Engineer: The target is diphthamide biosynthesis protein 3 from Bacillariophyta: MSIYEEIEIEDMTFDPDELIYTYPCPCGDKFRITLEELWDGEDIAKCPSCTLRIAVIFDEEDLPELPPDEDEEEEEEPAEELQTKMQTLKESNRIKQATIQVAALFVQLELLQTMLFQHLVERWTTNCRGTRQ

The starting antibody Fv, numbered sequentially along its heavy (H:) and light (L:) chains, is: VH: EVQLVESGGGLVQPGGSLRLSCAASGFKSKSGKMHWVRQAPGKGLEWVASIWLTTGDESYADSVKGRFTISADTSKNTAYLQMNSLRAEDTAVYYCARQRFVKIPSGFVGRIDYWGQGTLVTVSS VL: DIQMTQSPSSLSASVGDRVTITCRASQSIGNRLAWYQQKPGKAPKLLIYSASILASGVPSRFSGSRSGTDFTLTISSLQPEDFATYYCQQQFKSPSTFGQGTKVEIK

Modelled complex:
Amino acid sequence: MSIYEEIEIEDMTFDPDELIYTYPCPCGDKFRITLEELWDGEDIAKCPSCTLRIAVIFDEEDLPELPPDEDEEEEEEPAEELQTKMQTLKESNRIKQATIQVAALFVQLELLQTMLFQHLVERWTTNCRGTRQ
Amino acid sequence: EVQLVESGGGLVQPGGSLRLSCAASGFKSKSGKMHWVRQAPGKGLEWVASIWLTTGDESYADSVKGRFTISADTSKNTAYLQMNSLRAEDTAVYYCARQRFVKIPSGFVGRIDYWGQGTLVTVSS
Amino acid sequence: DIQMTQSPSSLSASVGDRVTITCRASQSIGNRLAWYQQKPGKAPKLLIYSASILASGVPSRFSGSRSGTDFTLTISSLQPEDFATYYCQQQFKSPSTFGQGTKVEIK
């Protein structure tokens, strides 16, 4: 099975409620891979509407945590406390993913500032040359 | 109480078909991975197929590809194994098993800690 | 496919003996190895996951270890209820594969 593209996990969209990473597919649908699949060692995201696949590039140490296992027998912990722990964990995962996306935006902004500066320098040098023969 | 119960096994002729069911009860979570594992009489364990409950992504052993289809209906907490073009070598006890994740110091790891008691499939003339 | 070579195929032991079973992977699988116990007519029971971590409710006489691609299940002092067949399973790569099993019998 051939791989259409290799994608860094930071370029994928993460849904912290469903714990799913997605990326746009040429067919108009999205490639999908869950956090559970990533922790299980899977790195191929599949599109449900076509046969295309992408390879997801990631480090396990950077993956968000999975929520507490609801099927563990935990006596004496109130249900409301468990729900709060799950909500806090999901928000922490959102913050972790958002931080990665913000860092990527800062890199893009730095590249744009550099390109704008180089463009201004080129315009300045062209004006000086144009005023002489 | 958490429980997995297989059903649908029986005697079938070569070339025939059977559909196995794995009914899960007592599980709160609707996510995870379900497995079918078989064991021929007097032989070891052989992984057959698995399905991710959230995405429906399937995997198969080479010995059953094109003949067996795994599926799940999460609304009924039930996984299925459709077995077509059965052969004598498919004779086995078929177990369903559920994989869950547990936290460890290095992250998370899957473990297959819930198993049904199995259902016998005999393929014989 | 990853081959799991388990040895010995069978062994005879007395109550109180230290029993060692090995499983070798045909390639690196990290710590993604599980050990199961199976008694006749019963489903497998998980003993060890992640090569060395004891499953809930499993007696402390069971332990697992790894050296490279070699994995070891040890029963420090065999009990009457430990006479069974033991399997390793790699969970690193699909298709998942089991060792052929080790039968532990009464001497």

Analyst: Every structure and binding outcome here is a prediction from modelled complexes, not a measurement.

Engineer: H:Lys33, in CDR-H1, forms a salt bridge with target Asp40. Does H:K33N help or hurt?

Analyst: It hurts predicted binding badly, and the mutant has no reliable placement on the target. Asparagine is shorter and neutral, so the likely cause is the lost charge pairing with Asp40. The starting sequence remains the working design.

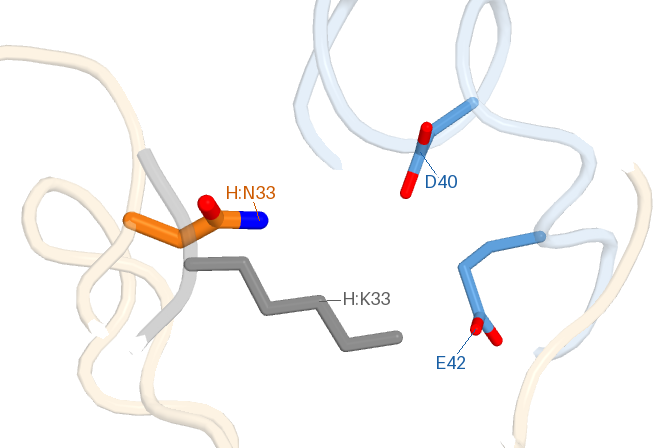
H:K33N near target Asp40 and Glu42, with the old side chain gray, the new one orange and target residues blue. Dashes in these pictures mark polar contacts in a single prediction; some don't hold up in repeat predictions, and the text doesn't count them.

Engineer: In CDR-H3, H:Phe101 rests against target Glu36, Trp39, Asp40 and Leu66, while H:Gly107 only grazes Trp39. Does H:F101Y+H:G107F favour or disfavour binding?

Analyst: It disfavours binding in the model, so both swaps are dropped. The pose shifts: H:Tyr101 gains a hydrogen bond to Asp40 but loses Trp39, and H:Phe107 lies against target Glu60. Losing the aromatic contact may outweigh these gains, though neither swap can be blamed alone.

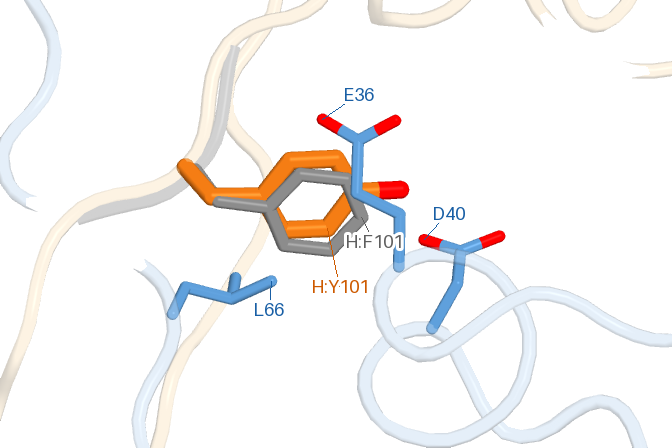
H:F101Y with target Glu36, Asp40 and Leu66, the old binder overlaid on the new pose.

Engineer: H:Trp52, in CDR-H2, lies across target Glu36, Glu37 and Asp40. Does H:W52K strengthen or weaken the complex?

Analyst: It weakens the predicted complex greatly, leaving its arrangement uncertain, and is discarded. Lysine complements those acids in charge, but this helical patch probably needs the broad, flat indole ring for packing.

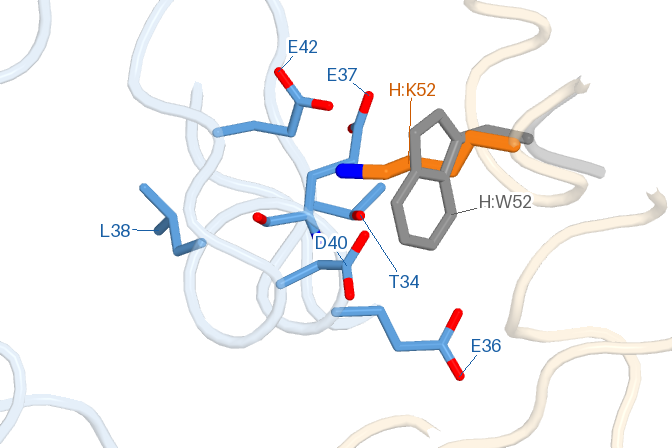
H:W52K overlaid on the earlier pose, near target Glu36, Glu37 and Asp40.

Engineer: L:Arg32, in CDR-L1, hydrogen bonds to the backbone of target Trp39 and Asp40, leans on Asp40 and forms a salt bridge with Glu60. How does L:R32W look for binding?

Analyst: Poor; predicted binding deteriorates sharply, and no dependable pose emerges. Tryptophan has no positive charge and fewer hydrogen bond donors, so it probably cannot serve both the backbone and Glu60. The arginine stays.

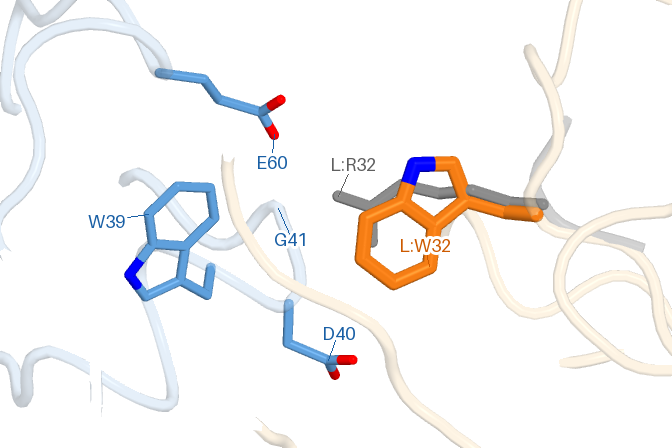
L:R32W overlaid on the earlier pose, near target Trp39, Asp40, Gly41 and Glu60.

Engineer: H:Lys33 and H:Trp52 both meet target Asp40, by charge and by packing respectively. Does H:K33N+H:W52L weaken or strengthen binding?

Analyst: It is predicted to weaken binding severely, with no trustworthy pose, so neither swap is kept. H:K33N is already very costly alone, which leaves the leucine's own effect unclear.

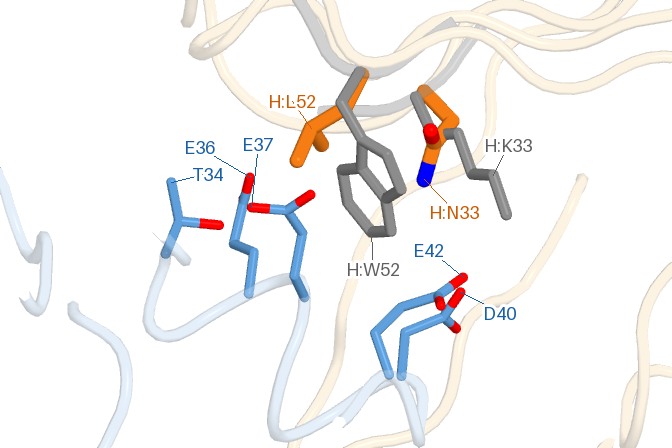
H:K33N+H:W52L overlaid on the earlier pose, near target Glu36, Glu37 and Asp40.

Engineer: Take H:Trp52 on its acidic patch together with H:Gly107 at the edge of target Trp39. Does H:W52L+H:G107F weaken or strengthen the association?

Analyst: It weakens the modelled association greatly, and the binder's position is unresolved. Leucine covers less surface than tryptophan, while phenylalanine adds bulk where there was no side chain. Either could contribute, and both are dropped.

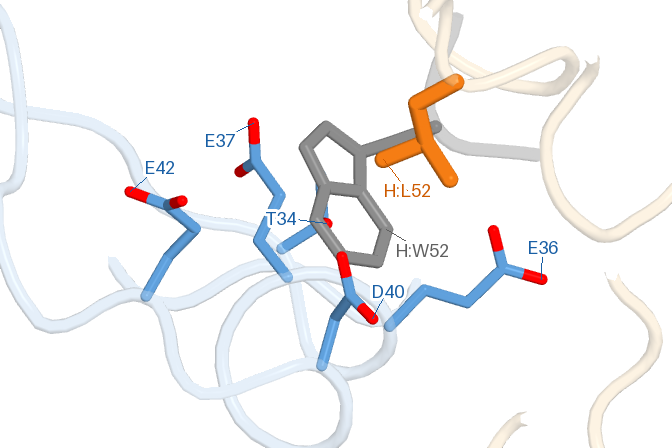
H:W52L near target Thr34, Glu36, Glu37, Asp40 and Glu42.

Engineer: H:Arg100, in CDR-H3, forms salt bridges with target Asp69 and Glu72, as H:Lys33 does with Asp40. Does H:K33Y+H:R100Y help or hurt?

Analyst: It hurts heavily in the prediction, which gives no credible pose. Removing two positive charges that face an acidic surface is a plausible cause, though their shares cannot be separated. The working design is unchanged.

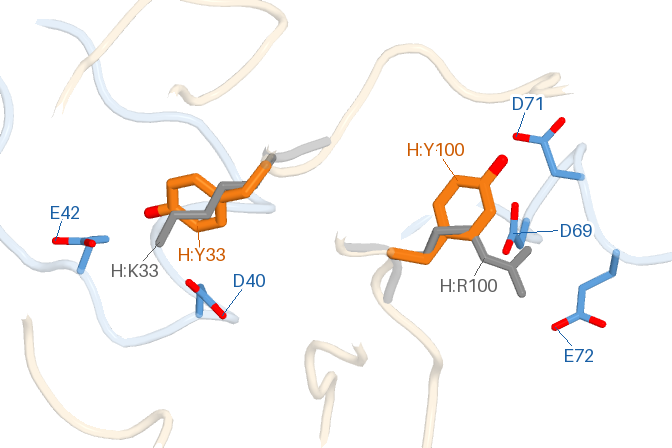
H:K33Y+H:R100Y overlaid on the earlier pose, near target Asp40, Asp69 and Glu72.

Engineer: H:Thr54, in CDR-H2, sits against Thr34 on a target strand, and H:Lys33 pairs with Asp40. Does H:K33Y+H:T54S favour or disfavour binding?

Analyst: It strongly disfavours predicted binding, and the model cannot place the mutant convincingly. Serine lacks only a methyl group, so I suspect the missing lysine charge, but neither swap is isolated. Both are discarded.

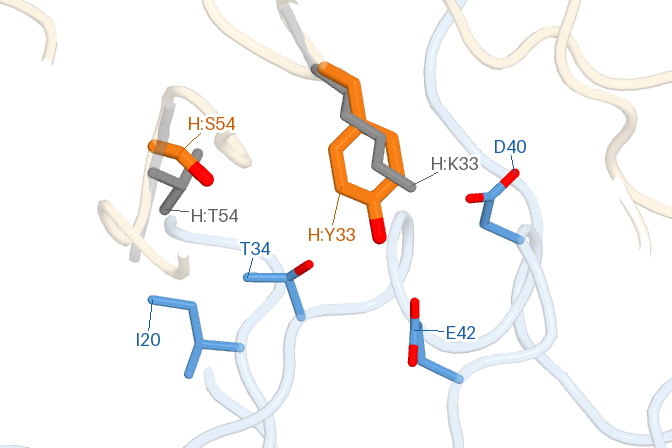
H:K33Y+H:T54S overlaid on the earlier pose, near target Ile20, Thr34, Asp40 and Glu42.

Engineer: H:Ser29, in CDR-H1, makes a backbone hydrogen bond to target Asp71. With the H:Lys33 bridge to Asp40 also involved, does H:S29N+H:K33E strengthen or weaken the complex?

Analyst: It weakens the computed complex drastically, leaving no well-defined pose, and is set aside. Glutamate would be expected to repel Asp40, which fits the other losses of this lysine. The effect of H:S29N itself is unknown.

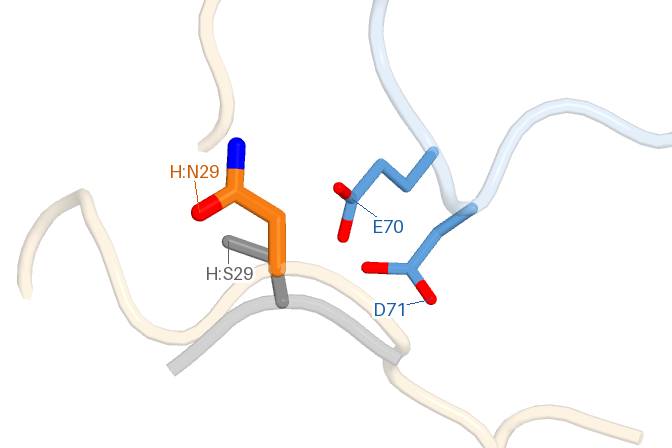
H:S29N overlaid on the earlier pose, near target Glu70 and Asp71.

Engineer: H:Gly32 hydrogen bonds through its backbone to target Glu36, which H:Trp52 also covers. How does H:G32E+H:W52F look for binding?

Analyst: Poor; expected binding falls steeply, and the docking is uncertain. The glutamate would bring bulk and negative charge beside Glu36, while phenylalanine offers a smaller ring than tryptophan. Either may be responsible, and the starting sequence is still the working design.

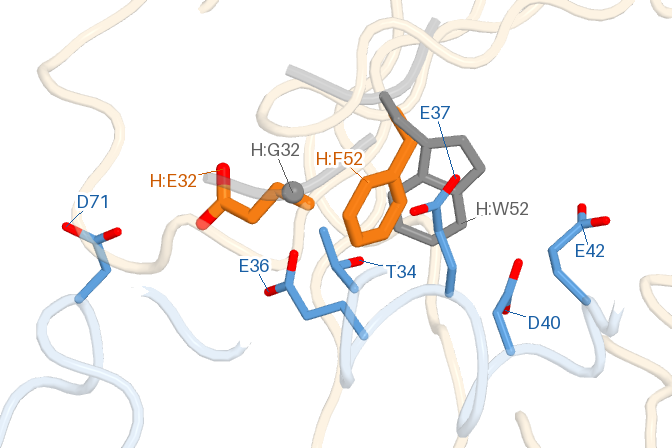
H:G32E+H:W52F overlaid on the earlier pose, near target Glu36, Glu37, Asp40 and Asp71.

Engineer: H:Ser31, in CDR-H1, hydrogen bonds to target Glu36, while L:Ala55, in CDR-L2, has no consistent target contact. Does H:S31R+L:A55Q weaken or strengthen binding?

Analyst: It strengthens predicted binding, and this mutant becomes the working design. The pose shifts, with H:Arg31 lying against target Leu19 and Glu36, hydrogen bonding to the Pro67 backbone and forming a salt bridge with Asp69. A long, positive side chain plausibly suits this acidic area. L:Gln55 also makes no lasting contact, but the swaps come together, so credit cannot be assigned to one.

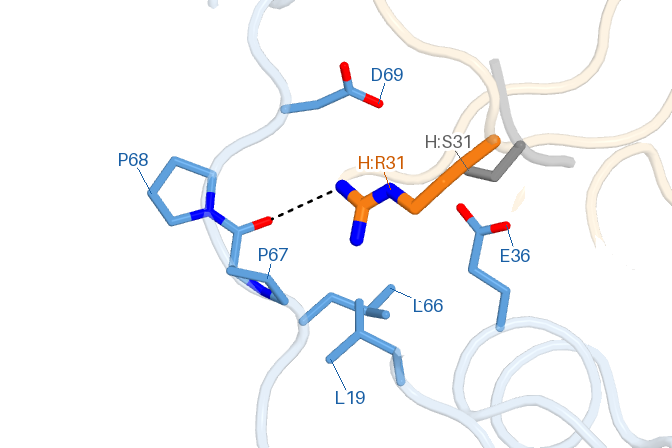
H:S31R with target Leu19, Glu36, Pro67 and Asp69.

Engineer: H:Asp57, in CDR-H2, sits close to target Glu37, another negative charge. Does H:D57S weaken or strengthen the association?

Analyst: It strengthens the modelled association and joins the working design. H:Ser57 hydrogen bonds to target Lys46. Elsewhere, H:Thr55 gains a hydrogen bond to Glu37, and L:Arg32 a salt bridge with Asp40. The small neutral side chain probably relieves repulsion while keeping a useful polar group.

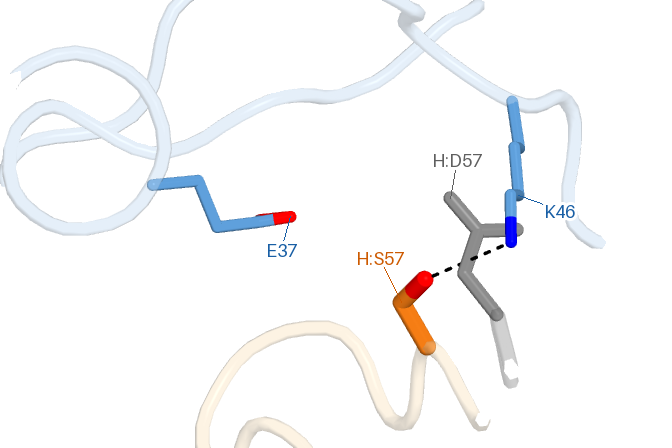
H:D57S with target Glu37 and Lys46.

Engineer: In CDR-H3, H:Lys103 forms a salt bridge with target Glu65, and H:Phe108 nestles against Trp39, Glu65 and Leu66. Does H:K103P+H:F108H help or hurt?

Analyst: It helps, according to the prediction, and both swaps enter the working design. H:Pro103 has no regular target contact. H:His108 preserves the packing and adds hydrogen bonds to Glu65 and the Leu66 backbone. These may compensate for the lost salt bridge, and proline may stiffen the loop, but the two effects are not separated.

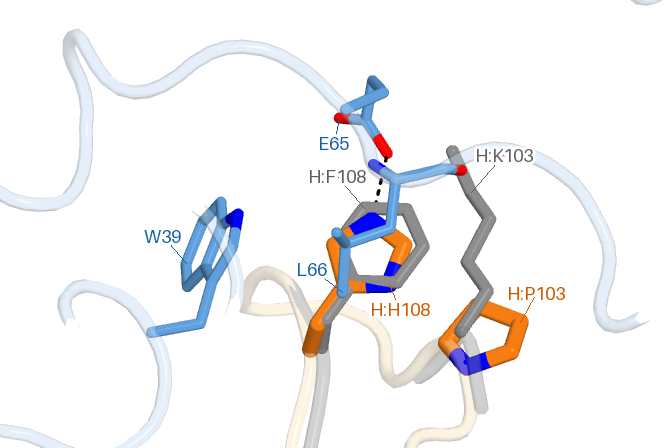
H:K103P+H:F108H with target Trp39, Glu65 and Leu66.

Engineer: H:His108 now has both packing and hydrogen bonds along that target loop. Does H:H108M favour or disfavour binding?

Analyst: It disfavours predicted binding, so histidine stays. H:Met108 still touches Trp39, Glu65 and Leu66, and H:Arg100 gains packing against target Glu72, but both of the histidine's hydrogen bonds vanish. This suggests the site rewards a polar ring over hydrophobic bulk alone.

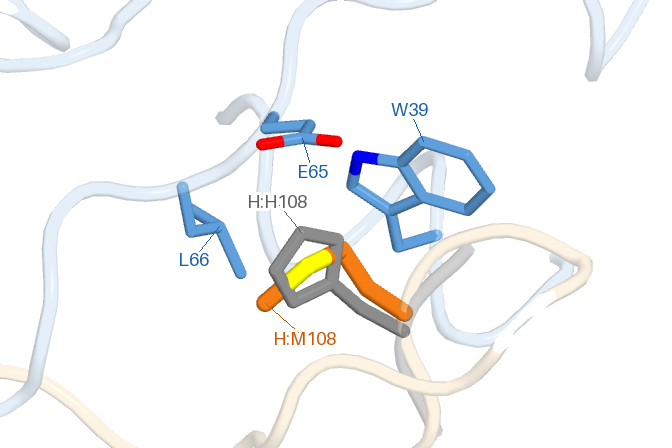
H:H108M with target Trp39, Glu65 and Leu66.

Engineer: H:Thr54 rests on target Thr34. Does H:T54I strengthen or weaken the complex?

Analyst: It does neither; predicted binding is about the same, and threonine is retained. H:Ile54 keeps the Thr34 contact and makes a backbone hydrogen bond to target Arg32, while H:Arg31 picks up one to the Pro67 backbone. These contacts do not explain the lack of a gain. Either branched side chain seems to fit.

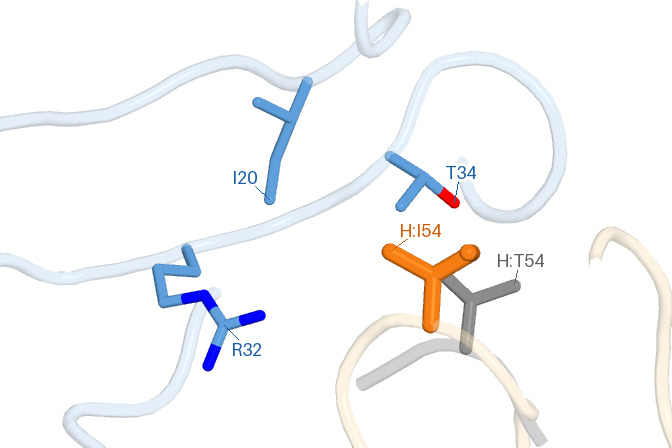
H:T54I with target Ile20, Arg32 and Thr34.

Engineer: Which design comes out best overall?

Analyst: The one carrying H:S31R+H:D57S+H:K103P+H:F108H+L:A55Q. It is predicted to bind far better than the start, with a confidently modelled interface: VH: EVQLVESGGGLVQPGGSLRLSCAASGFKSKRGKMHWVRQAPGKGLEWVASIWLTTGSESYADSVKGRFTISADTSKNTAYLQMNSLRAEDTAVYYCARQRFVPIPSGHVGRIDYWGQGTLVTVSS VL: DIQMTQSPSSLSASVGDRVTITCRASQSIGNRLAWYQQKPGKAPKLLIYSASILQSGVPSRFSGSRSGTDFTLTISSLQPEDFATYYCQQQFKSPSTFGQGTKVEIK

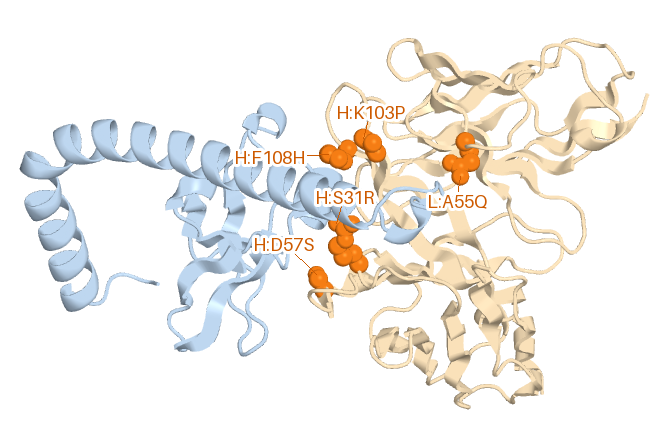
The whole final complex, with the target pale blue, the binder pale orange and side chains that differ from the start as orange spheres.

Engineer: What does this target want from a binder?

Analyst: The predictions favour well-placed positive charges around an aromatic core, centred on target Glu36, Glu37, Trp39 and Asp40. H:Lys33 pairs with Asp40, and L:Arg32 with Asp40 and Glu60. H:Trp52 supplies a broad ring over the helix, and H:Phe101 reaches Trp39 and Leu66. Every mutant replacing H:Lys33, H:Trp52 or L:Arg32 fares far worse in the models.

Around that core, the favoured design uses arginine at H:31, which in the final model touches target Leu19 and Pro67 and forms a salt bridge with Glu36. H:Arg100 pairs with target Asp69 and Glu72, and H:Arg111 with Glu72. The predictions prefer a small neutral polar residue at H:57 and a hydrogen-bonding ring at H:108, while H:54 accepts threonine or isoleucine.

They argue against acids facing the target's acids, against trading the core salt bridges for neutral side chains, and against adding positive charge at the expense of the tryptophan's packing.